Nanobody substitutions against a cupin protein

The target was a bacterial cupin type-2 domain-containing protein.

Target sequence: MQTIRVEETEGEVFPAGRRSCILGGPRGLPVEQFAVGHSTLFPQGAIPEHAHSNEEVYVVLAGRGEMRVGNDVRQVAATTAIYIPSNVPHSLINDSDEDLVVMWMYAPGGVVGHWEDERGGRPA

Starting nanobody (VHH), numbered sequentially along the chain: QLQLQESGPGLVKPSETLSLTCTVSGGSVLSSGYVWSWIRQPPGKGLEWIGHIKSSGKTYYNPSLENRVTISVDTSKNQFSLKLSSVTAADTAVYYCARFPLRFGDGRFRDYRGQGTLVTVSS

Predicted starting complex, target first:
Amino acid sequence: MQTIRVEETEGEVFPAGRRSCILGGPRGLPVEQFAVGHSTLFPQGAIPEHAHSNEEVYVVLAGRGEMRVGNDVRQVAATTAIYIPSNVPHSLINDSDEDLVVMWMYAPGGVVGHWEDERGGRPA
Amino acid sequence: QLQLQESGPGLVKPSETLSLTCTVSGGSVLSSGYVWSWIRQPPGKGLEWIGHIKSSGKTYYNPSLENRVTISVDTSKNQFSLKLSSVTAADTAVYYCARFPLRFGDGRFRDYRGQGTLVTVSS
């Protein structure tokens, strides 16, 4: 049995005010068919809008926020699971004063590029 | 349209306070539905969030920095500012001011960022 703790994962604090880390897939646990990760959106923080061919699920573990999937915008809270279809733009905003904690998993387990864009500001 | 411009000293001595100002034009720091943010990029690393301030004056800081950070707004000058105390060489970075949305206004997440200003911490 292989395990990983979020606290022991190198995680990264992104410019929009969140900490994210990969728990399995490209790194972490040796997951082959999908990827799984964890994000803490600090108060007023966000996961900026992005899209990818992978279908994805977010599971809200704590807190609440505003989720956009395509043209659908809703408030979401613990313990909501959110389905994100392939190639649909999505974003999550923590408009509250408490942490918003989500797990996310996508398949297939390929690399997604939105973290690179957010890290350094990608030229058009 | 909306533009953000960082200003302040490019060189700060260790243990002193780093102080930067962001001047906003083409928009107002009083606009609701946004946060006004400071972010930085240390040499060879990715962008890191420092904190934000709302038009109300309410502030939110990166937990790893919160003991050293003060962000404030000057509505009469349409500016917001960063103070980072007790700096070390690890605080050397390009500093950016930015605006992030708090809600989906026209249906999409849209952020704005200044050009950035290099601050070097050196004796």

All structures, and all effects on binding, were computed rather than measured.

1. The first variant carried G107S in the binder's CDR3 loop, where the glycine backbone hydrogen-bonded to target R68. The modeled complex suggested much looser binding than for the parent, the best design so far. The variant could not be placed reliably on the target. Glycine adopts backbone angles that other residues resist, so even a small side chain may have disturbed the loop. The starting design remained the parent.

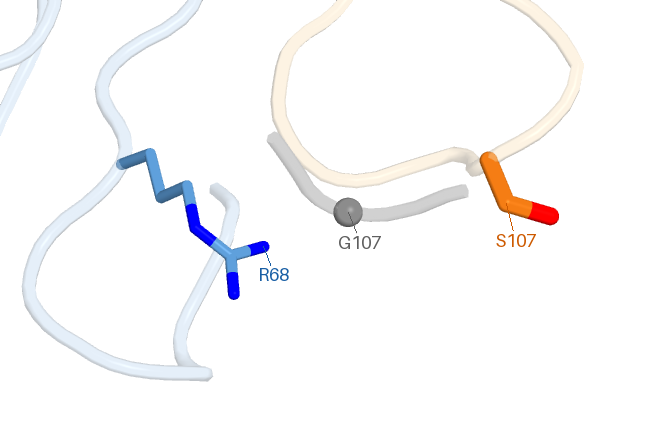
G107S near target R68, overlaid on the parent's pose, with the old residue in gray, the new side chain in orange and target residues in blue. Throughout, dashed lines are the polar contacts of just the one model drawn; a bond that most other predictions lack is treated as absent in the text.

2. F104P replaced a CDR3 phenylalanine that lay against target E66, M67, R68, V73, S91 and I93 and hydrogen-bonded to E66 through its backbone. The mutant was expected to bind far less avidly than the parent and was dropped. No dependable bound structure emerged. Proline lacks the aromatic ring and constrains the backbone, and either change could have spoiled the fit against these target strands.

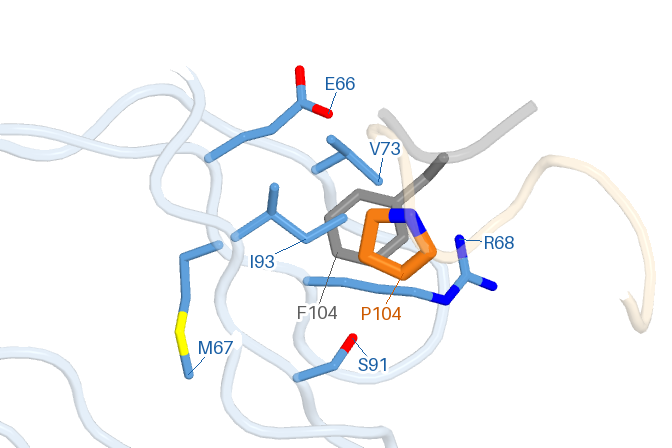
F104P overlaid on the parent's pose, among target E66, M67, R68, V73, S91 and I93.

3. R108Y changed a CDR3 arginine that formed a salt bridge with target E49. Checked in silico, it looked like a downgrade and was not kept. Its position on the target was uncertain. The charge pair may have helped this particular parent, or the loop may have accommodated an aromatic ring poorly.

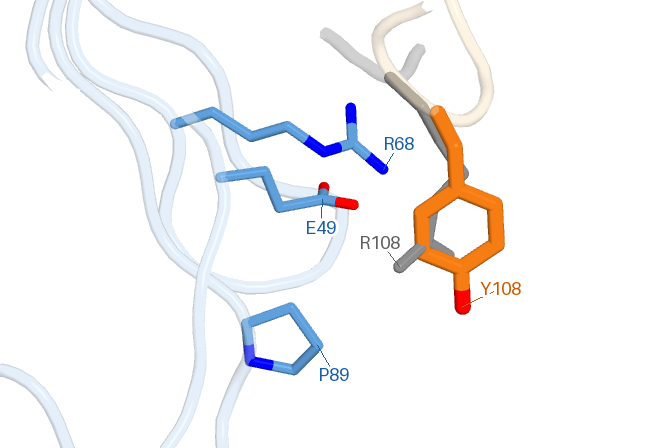
R108Y overlaid on the parent's pose, near target E49, R68 and P89.

4. H52L, F104L and F109I came together. Binder H52, in CDR2, touched target Q44 and hydrogen-bonded to its backbone, F104 covered the target patch around V73, and F109 rested on target A46, P48 and I93. Predicted affinity was greatly diminished, and the parent stood. No trustworthy complex was obtained. Exchanging three rings for branched aliphatic groups plausibly cost both flat packing surface and a polar contact, although no single substitution could be blamed.

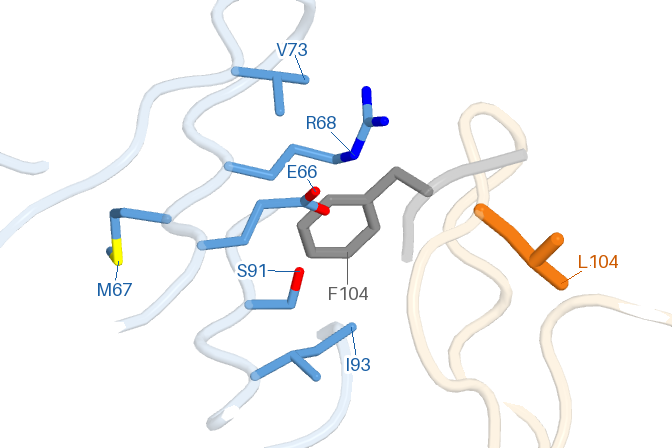
F104L with target E66, M67, R68, V73, S91 and I93.

5. The next variant combined K54S in CDR2 with F100P and L102T in CDR3. Binder K54 had grazed target Q44, L102 had packed against it, and F100 had contacted target P15 and A16. The computed binding call was a loss, and the set was discarded. S54 made no lasting contact, P100 only brushed P15 and A16, and T102 only brushed target Q44 and I93. Binder L47 also lost its backbone hydrogen bond with target R119, and F109 its contact with target A46. The smaller side chains probably left the interface less well filled.

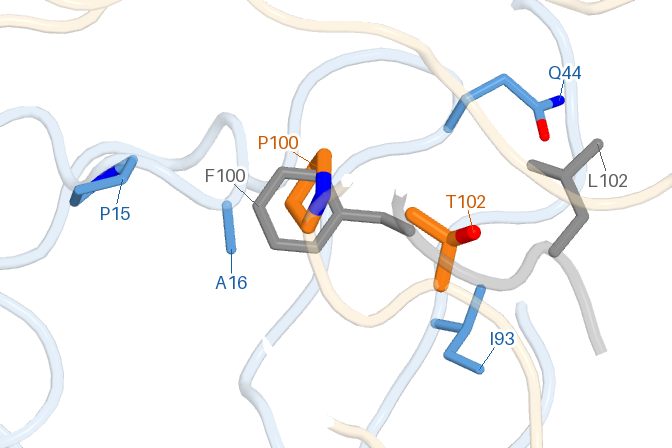
F100P and L102T with target P15, A16, Q44 and I93.

6. Three changes were made to the binder: V35T, Y60F and F109L. V35, in CDR1, touched target Q44; Y60, in CDR2, lay against target P43 and Q44 and hydrogen-bonded to D97; F109 met target A46, P48 and I93. The predicted outcome was a steep decline, so none was kept. Without a reliable bound structure, the added polarity at 35, the missing hydroxyl at 60 and the lost ring at 109 all remained possible causes.

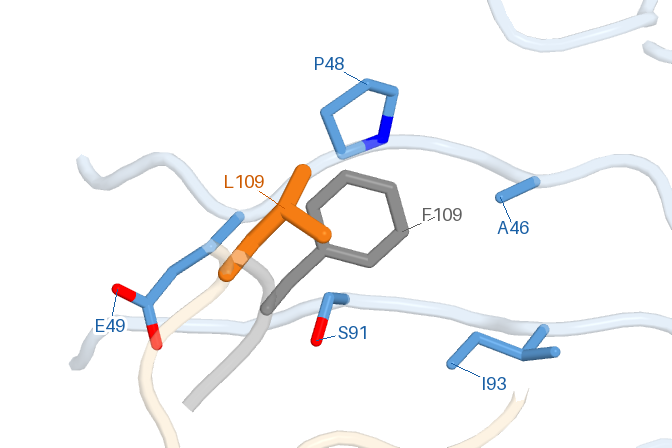
F109L overlaid on the parent's pose, near target A46, P48, E49, S91 and I93.

7. V35I, Y60A and L102Y altered three binder residues that all touched target Q44. Modeling suggested that they greatly loosened binding, and the parent was retained. No convincing placement was found. Enlarging two side chains while truncating a third may have upset the fit around Q44, but their effects could not be separated.

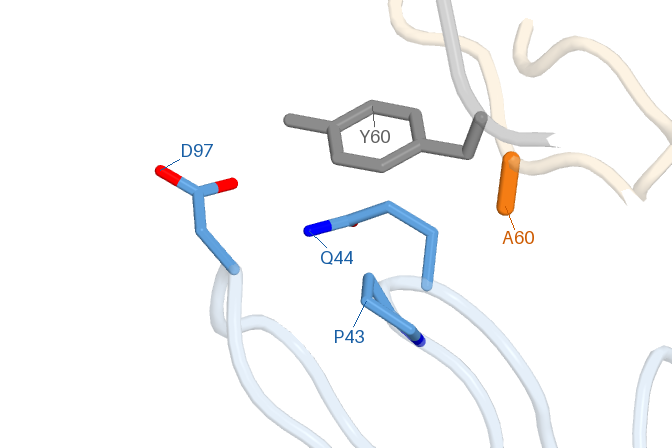
Y60A with target P43, Q44 and D97.

8. Y60N, F104W and F109M exchanged three aromatic binder residues, which sat by target P43, V73 and P48, respectively. This mutant was expected to bind much less avidly than the parent and was set aside. Its contacts could not be assigned with confidence. Tryptophan might have been too bulky for the site at 104, though losing either of the other rings could equally have been responsible.

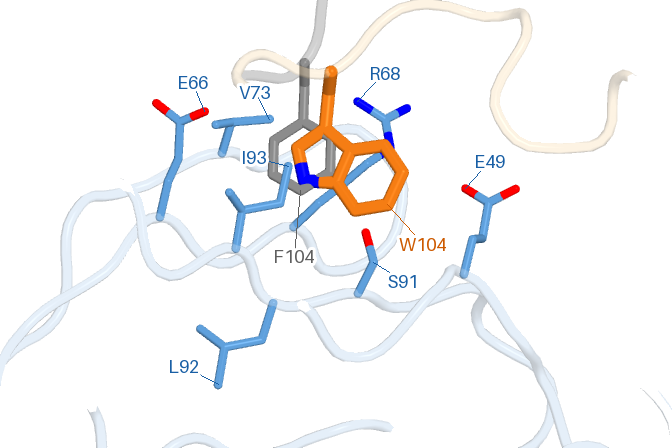
F104W overlaid on the parent's pose, with target residues including E66, R68, V73, S91 and I93.

9. G107P changed the binder glycine whose backbone bonded to target R68. In silico it looked like a severe downgrade and was rejected. The model again gave no dependable complex. Since serine and proline are very different yet both fared badly, the loop probably relied on glycine's small size or backbone freedom.

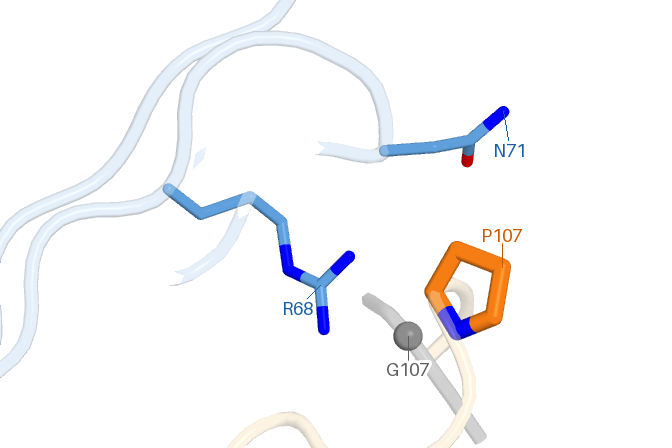
G107P with target R68 and N71.

10. F100R replaced the CDR3 ring that lay against target P15 and A16. Predicted affinity improved, and this variant became the parent. R100 hydrogen-bonded to the backbone of target Q44 and packed against G45, while binder framework residue N62 gained a contact with target V13. Arginine carries hydrogen-bond donors at the end of a long side chain, which likely let it reach a backbone carbonyl that phenylalanine could not satisfy.

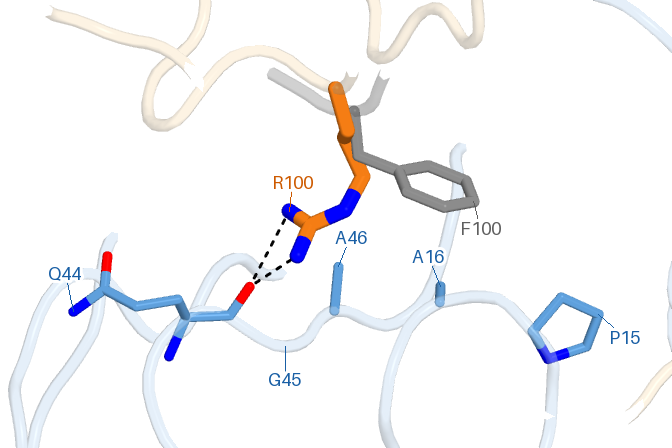
F100R with target P15, A16, Q44, G45 and A46.

11. T59A shortened a CDR2 residue that had no persistent contact with the target. The computed call was a gain, and T59A was carried forward with F100R. A59 made no persistent contact either. However, binder framework residue W49 gained a backbone-to-backbone hydrogen bond with target V13, while binder F104 lost its backbone bond to target E66. The effect may have been an indirect adjustment in how the binder sat; contacts at 59 did not explain it.

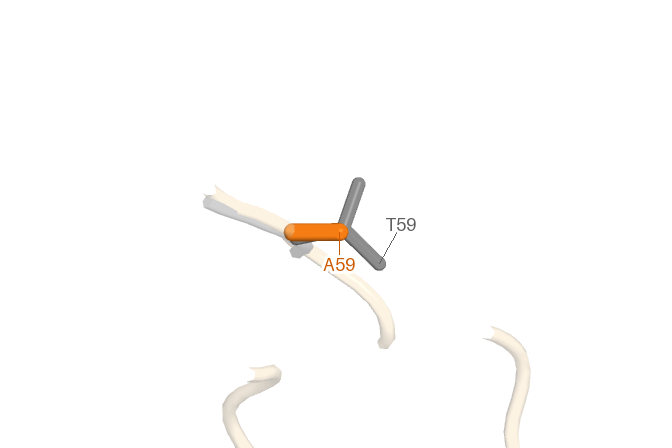
T59A, with no target residue near enough to be drawn.

12. The binder next received H52D, R103Y and D111S. In this parent, H52 touched target Q44 and bonded to the backbone of P43. In CDR3, R103 formed a salt bridge with target E66, and D111 grazed target P123. The predicted outcome was a sharp decline, and the set was dropped. No reliable binding geometry emerged. Losing the salt bridge or putting a carboxylate near a backbone carbonyl could have been costly, but neither was tested alone.

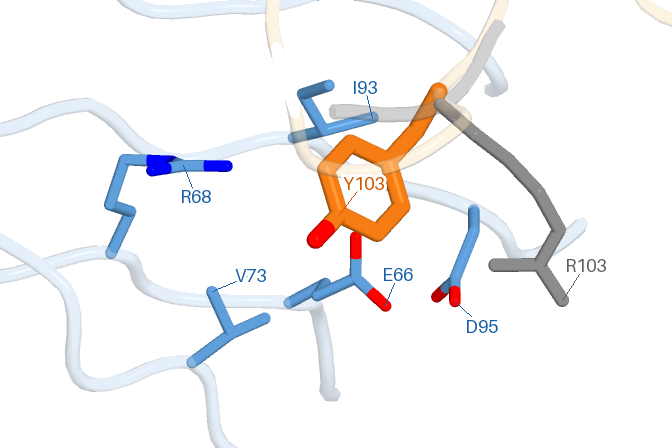
R103Y overlaid on the parent's pose, near target E66, R68, V73, I93 and D95.

13. D106S removed a negative charge from a CDR3 position that did not consistently touch the target. The modeled complex suggested essentially unchanged binding, and the parent kept D106. Serine formed no stable contact either, which probably explained why the exchange mattered so little, even beside the sensitive binder G107.

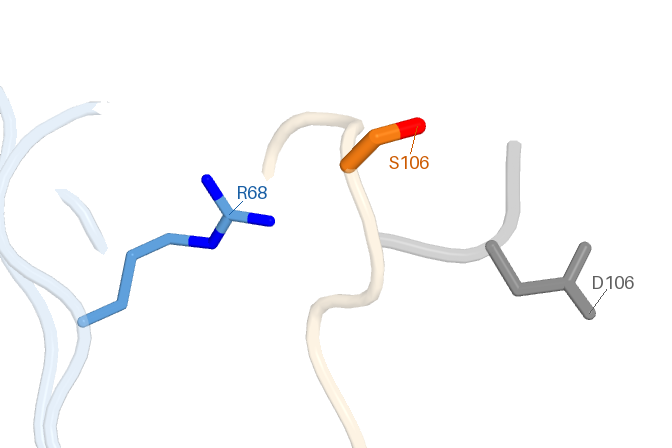
D106S near target R68, with the parent overlaid on the variant's pose.

14. Y60T replaced the binder tyrosine that contacted target P43 and Q44 and hydrogen-bonded to D97. The mutant was expected to bind about as well as the parent and was not adopted. T60 retained only the P43 contact, and binder W49 lost its backbone bond with target V13. Binder K54, however, gained a salt bridge with target D97, which may have offset those losses.

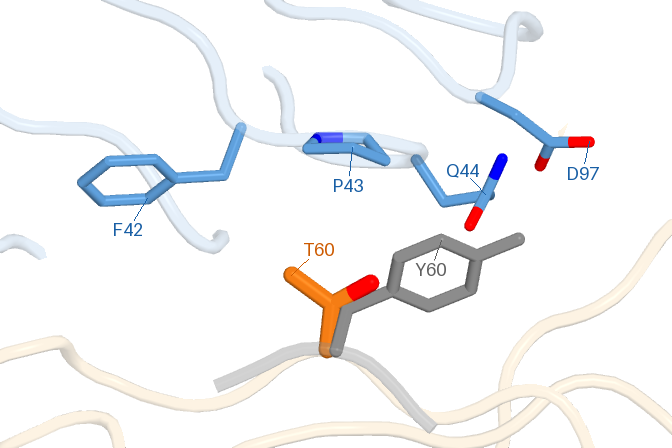
Y60T with target F42, P43, Q44 and D97.

15. K54N, L102W and R108D were introduced together. Binder K54 and L102 both lay against target Q44, while R108 no longer held a steady target contact. Checked in silico, the set looked like an upgrade, and all three entered the parent. N54 touched Q44 and hydrogen-bonded to it, W102 spanned target Q44 and D95, and D108 stayed unengaged. Binder F104 regained its backbone bond to target E66 as R103 lost its salt bridge there. An amide partner for glutamine and a broader ring were plausible contributors, but the credit belonged to the set.

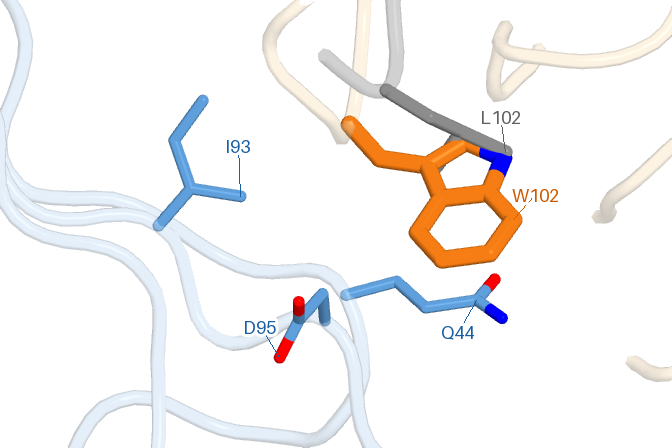
L102W with target Q44, I93 and D95.

16. F104Y added a hydroxyl to the binder ring that covered target E66, R68, V73 and I93. Predicted affinity stayed about level, and the parent kept F104. Y104 preserved that packing and hydrogen-bonded to both the backbone and side chain of target S91, but its backbone bond to E66 was absent. The new bonds may only have repaid that loss and the cost of stripping water from the hydroxyl.

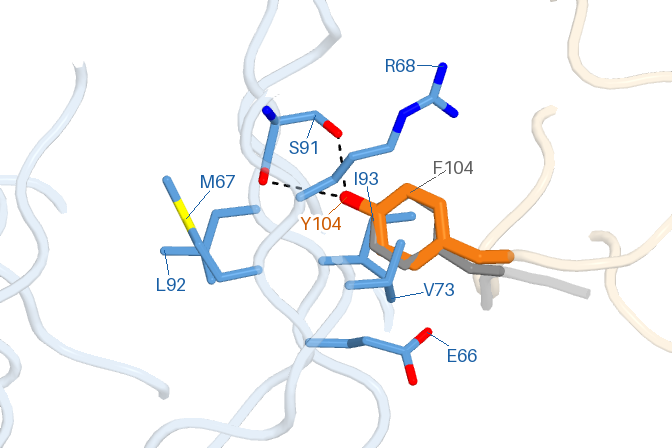
F104Y with target residues including E66, R68, V73, S91 and I93.

17. R100L replaced the binder arginine that touched target A16 and G45 and bonded to the Q44 backbone. The computed call was a large loss, so R100 stayed. Leucine kept only the A16 contact. Both phenylalanine and leucine had now fared worse than arginine in single substitutions, suggesting that this site rewarded reach and hydrogen-bond donation over hydrophobic packing alone.

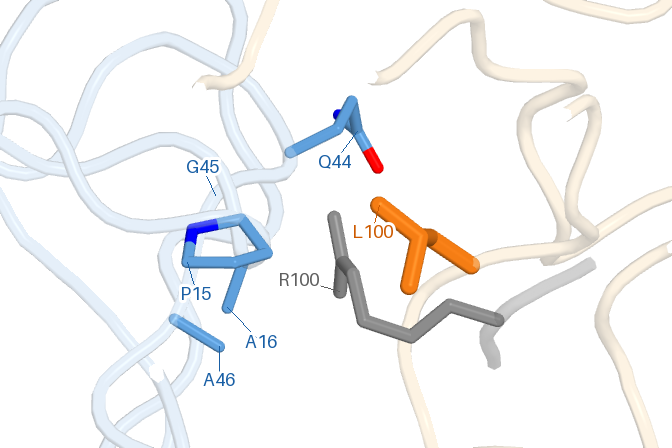
R100L with target P15, A16, Q44, G45 and A46.

18. The binder was given H52Q, W102R and D111Y. H52 had bonded to the backbone of target P43 and touched Q44, W102 had covered target Q44 and D95, and D111 had grazed target A124. The predicted outcome was a large decline, and the parent stood. The binder shifted on the target. Q52 bonded to the Q44 backbone, and R102 had no stable contact. Y111 packed against target P15 and G121 and hydrogen-bonded to the backbones of E118, R119, G121 and R122. Binder R103 paired with target E66, and F104 reached target A46. However, binder V35 lost its packing and N54 its hydrogen bond with Q44, L47 lost its backbone bond with R119, and binder R110 approached the like-charged target R122. The new contacts apparently could not compensate for disrupting the established ones.

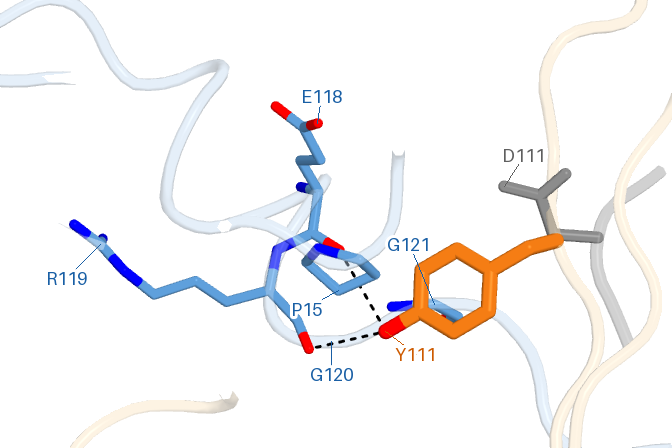
D111Y near target P15 and E118 to G121, with the parent overlaid on the variant's pose.

The best design overall was variant 15, which carried K54N, T59A, F100R, L102W and R108D and was predicted to bind far better than the starting nanobody.

Final sequence: QLQLQESGPGLVKPSETLSLTCTVSGGSVLSSGYVWSWIRQPPGKGLEWIGHINSSGKAYYNPSLENRVTISVDTSKNQFSLKLSSVTAADTAVYYCARRPWRFGDGDFRDYRGQGTLVTVSS

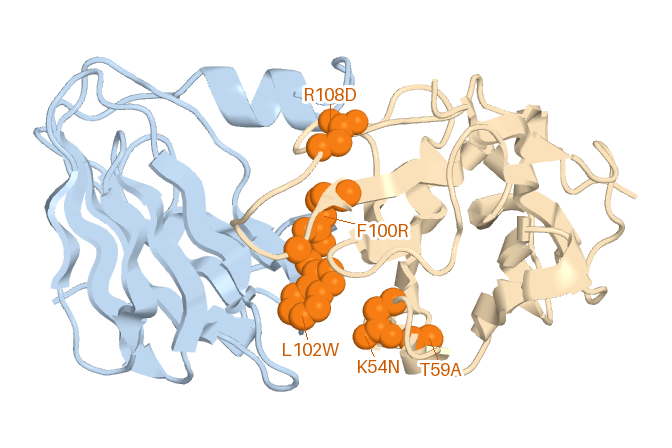
The final complex, with the target in pale blue, the binder in pale orange and side chains that differ from the start as orange spheres.

The predictions favored a binder that surrounded target Q44 with both packing and hydrogen bonds, using V35, H52, N54, R100 and W102. The clearest preference was for a long hydrogen-bond donor, arginine, at 100. An amide at 54 and a broad ring at 102 were supported only as a set with D108, and alanine at 59 appeared to help indirectly.

At the target patch formed by E66, R68, V73 and I93, the models favored phenylalanine or tyrosine at binder 104, with glycine at 107 in the same loop. The binder's framework also carried part of the interface, although these residues were never varied: I39, L47 and W49 gathered around target P15, N62 and P63 met target V13 and F42, and L47, W49 and R113 hydrogen-bonded to the target backbone. There was latitude for threonine at binder 60 and serine at 106.

The predictions disfavored proline at binder 104, serine or proline at 107, a purely hydrophobic residue at 100 and, in the starting design, tyrosine at 108. Every combination that replaced binder H52 or F109 also fared poorly, though neither was changed alone and F109 was not among the final contacts. Extra contacts elsewhere were not favored when they came with a disrupted fit around target Q44.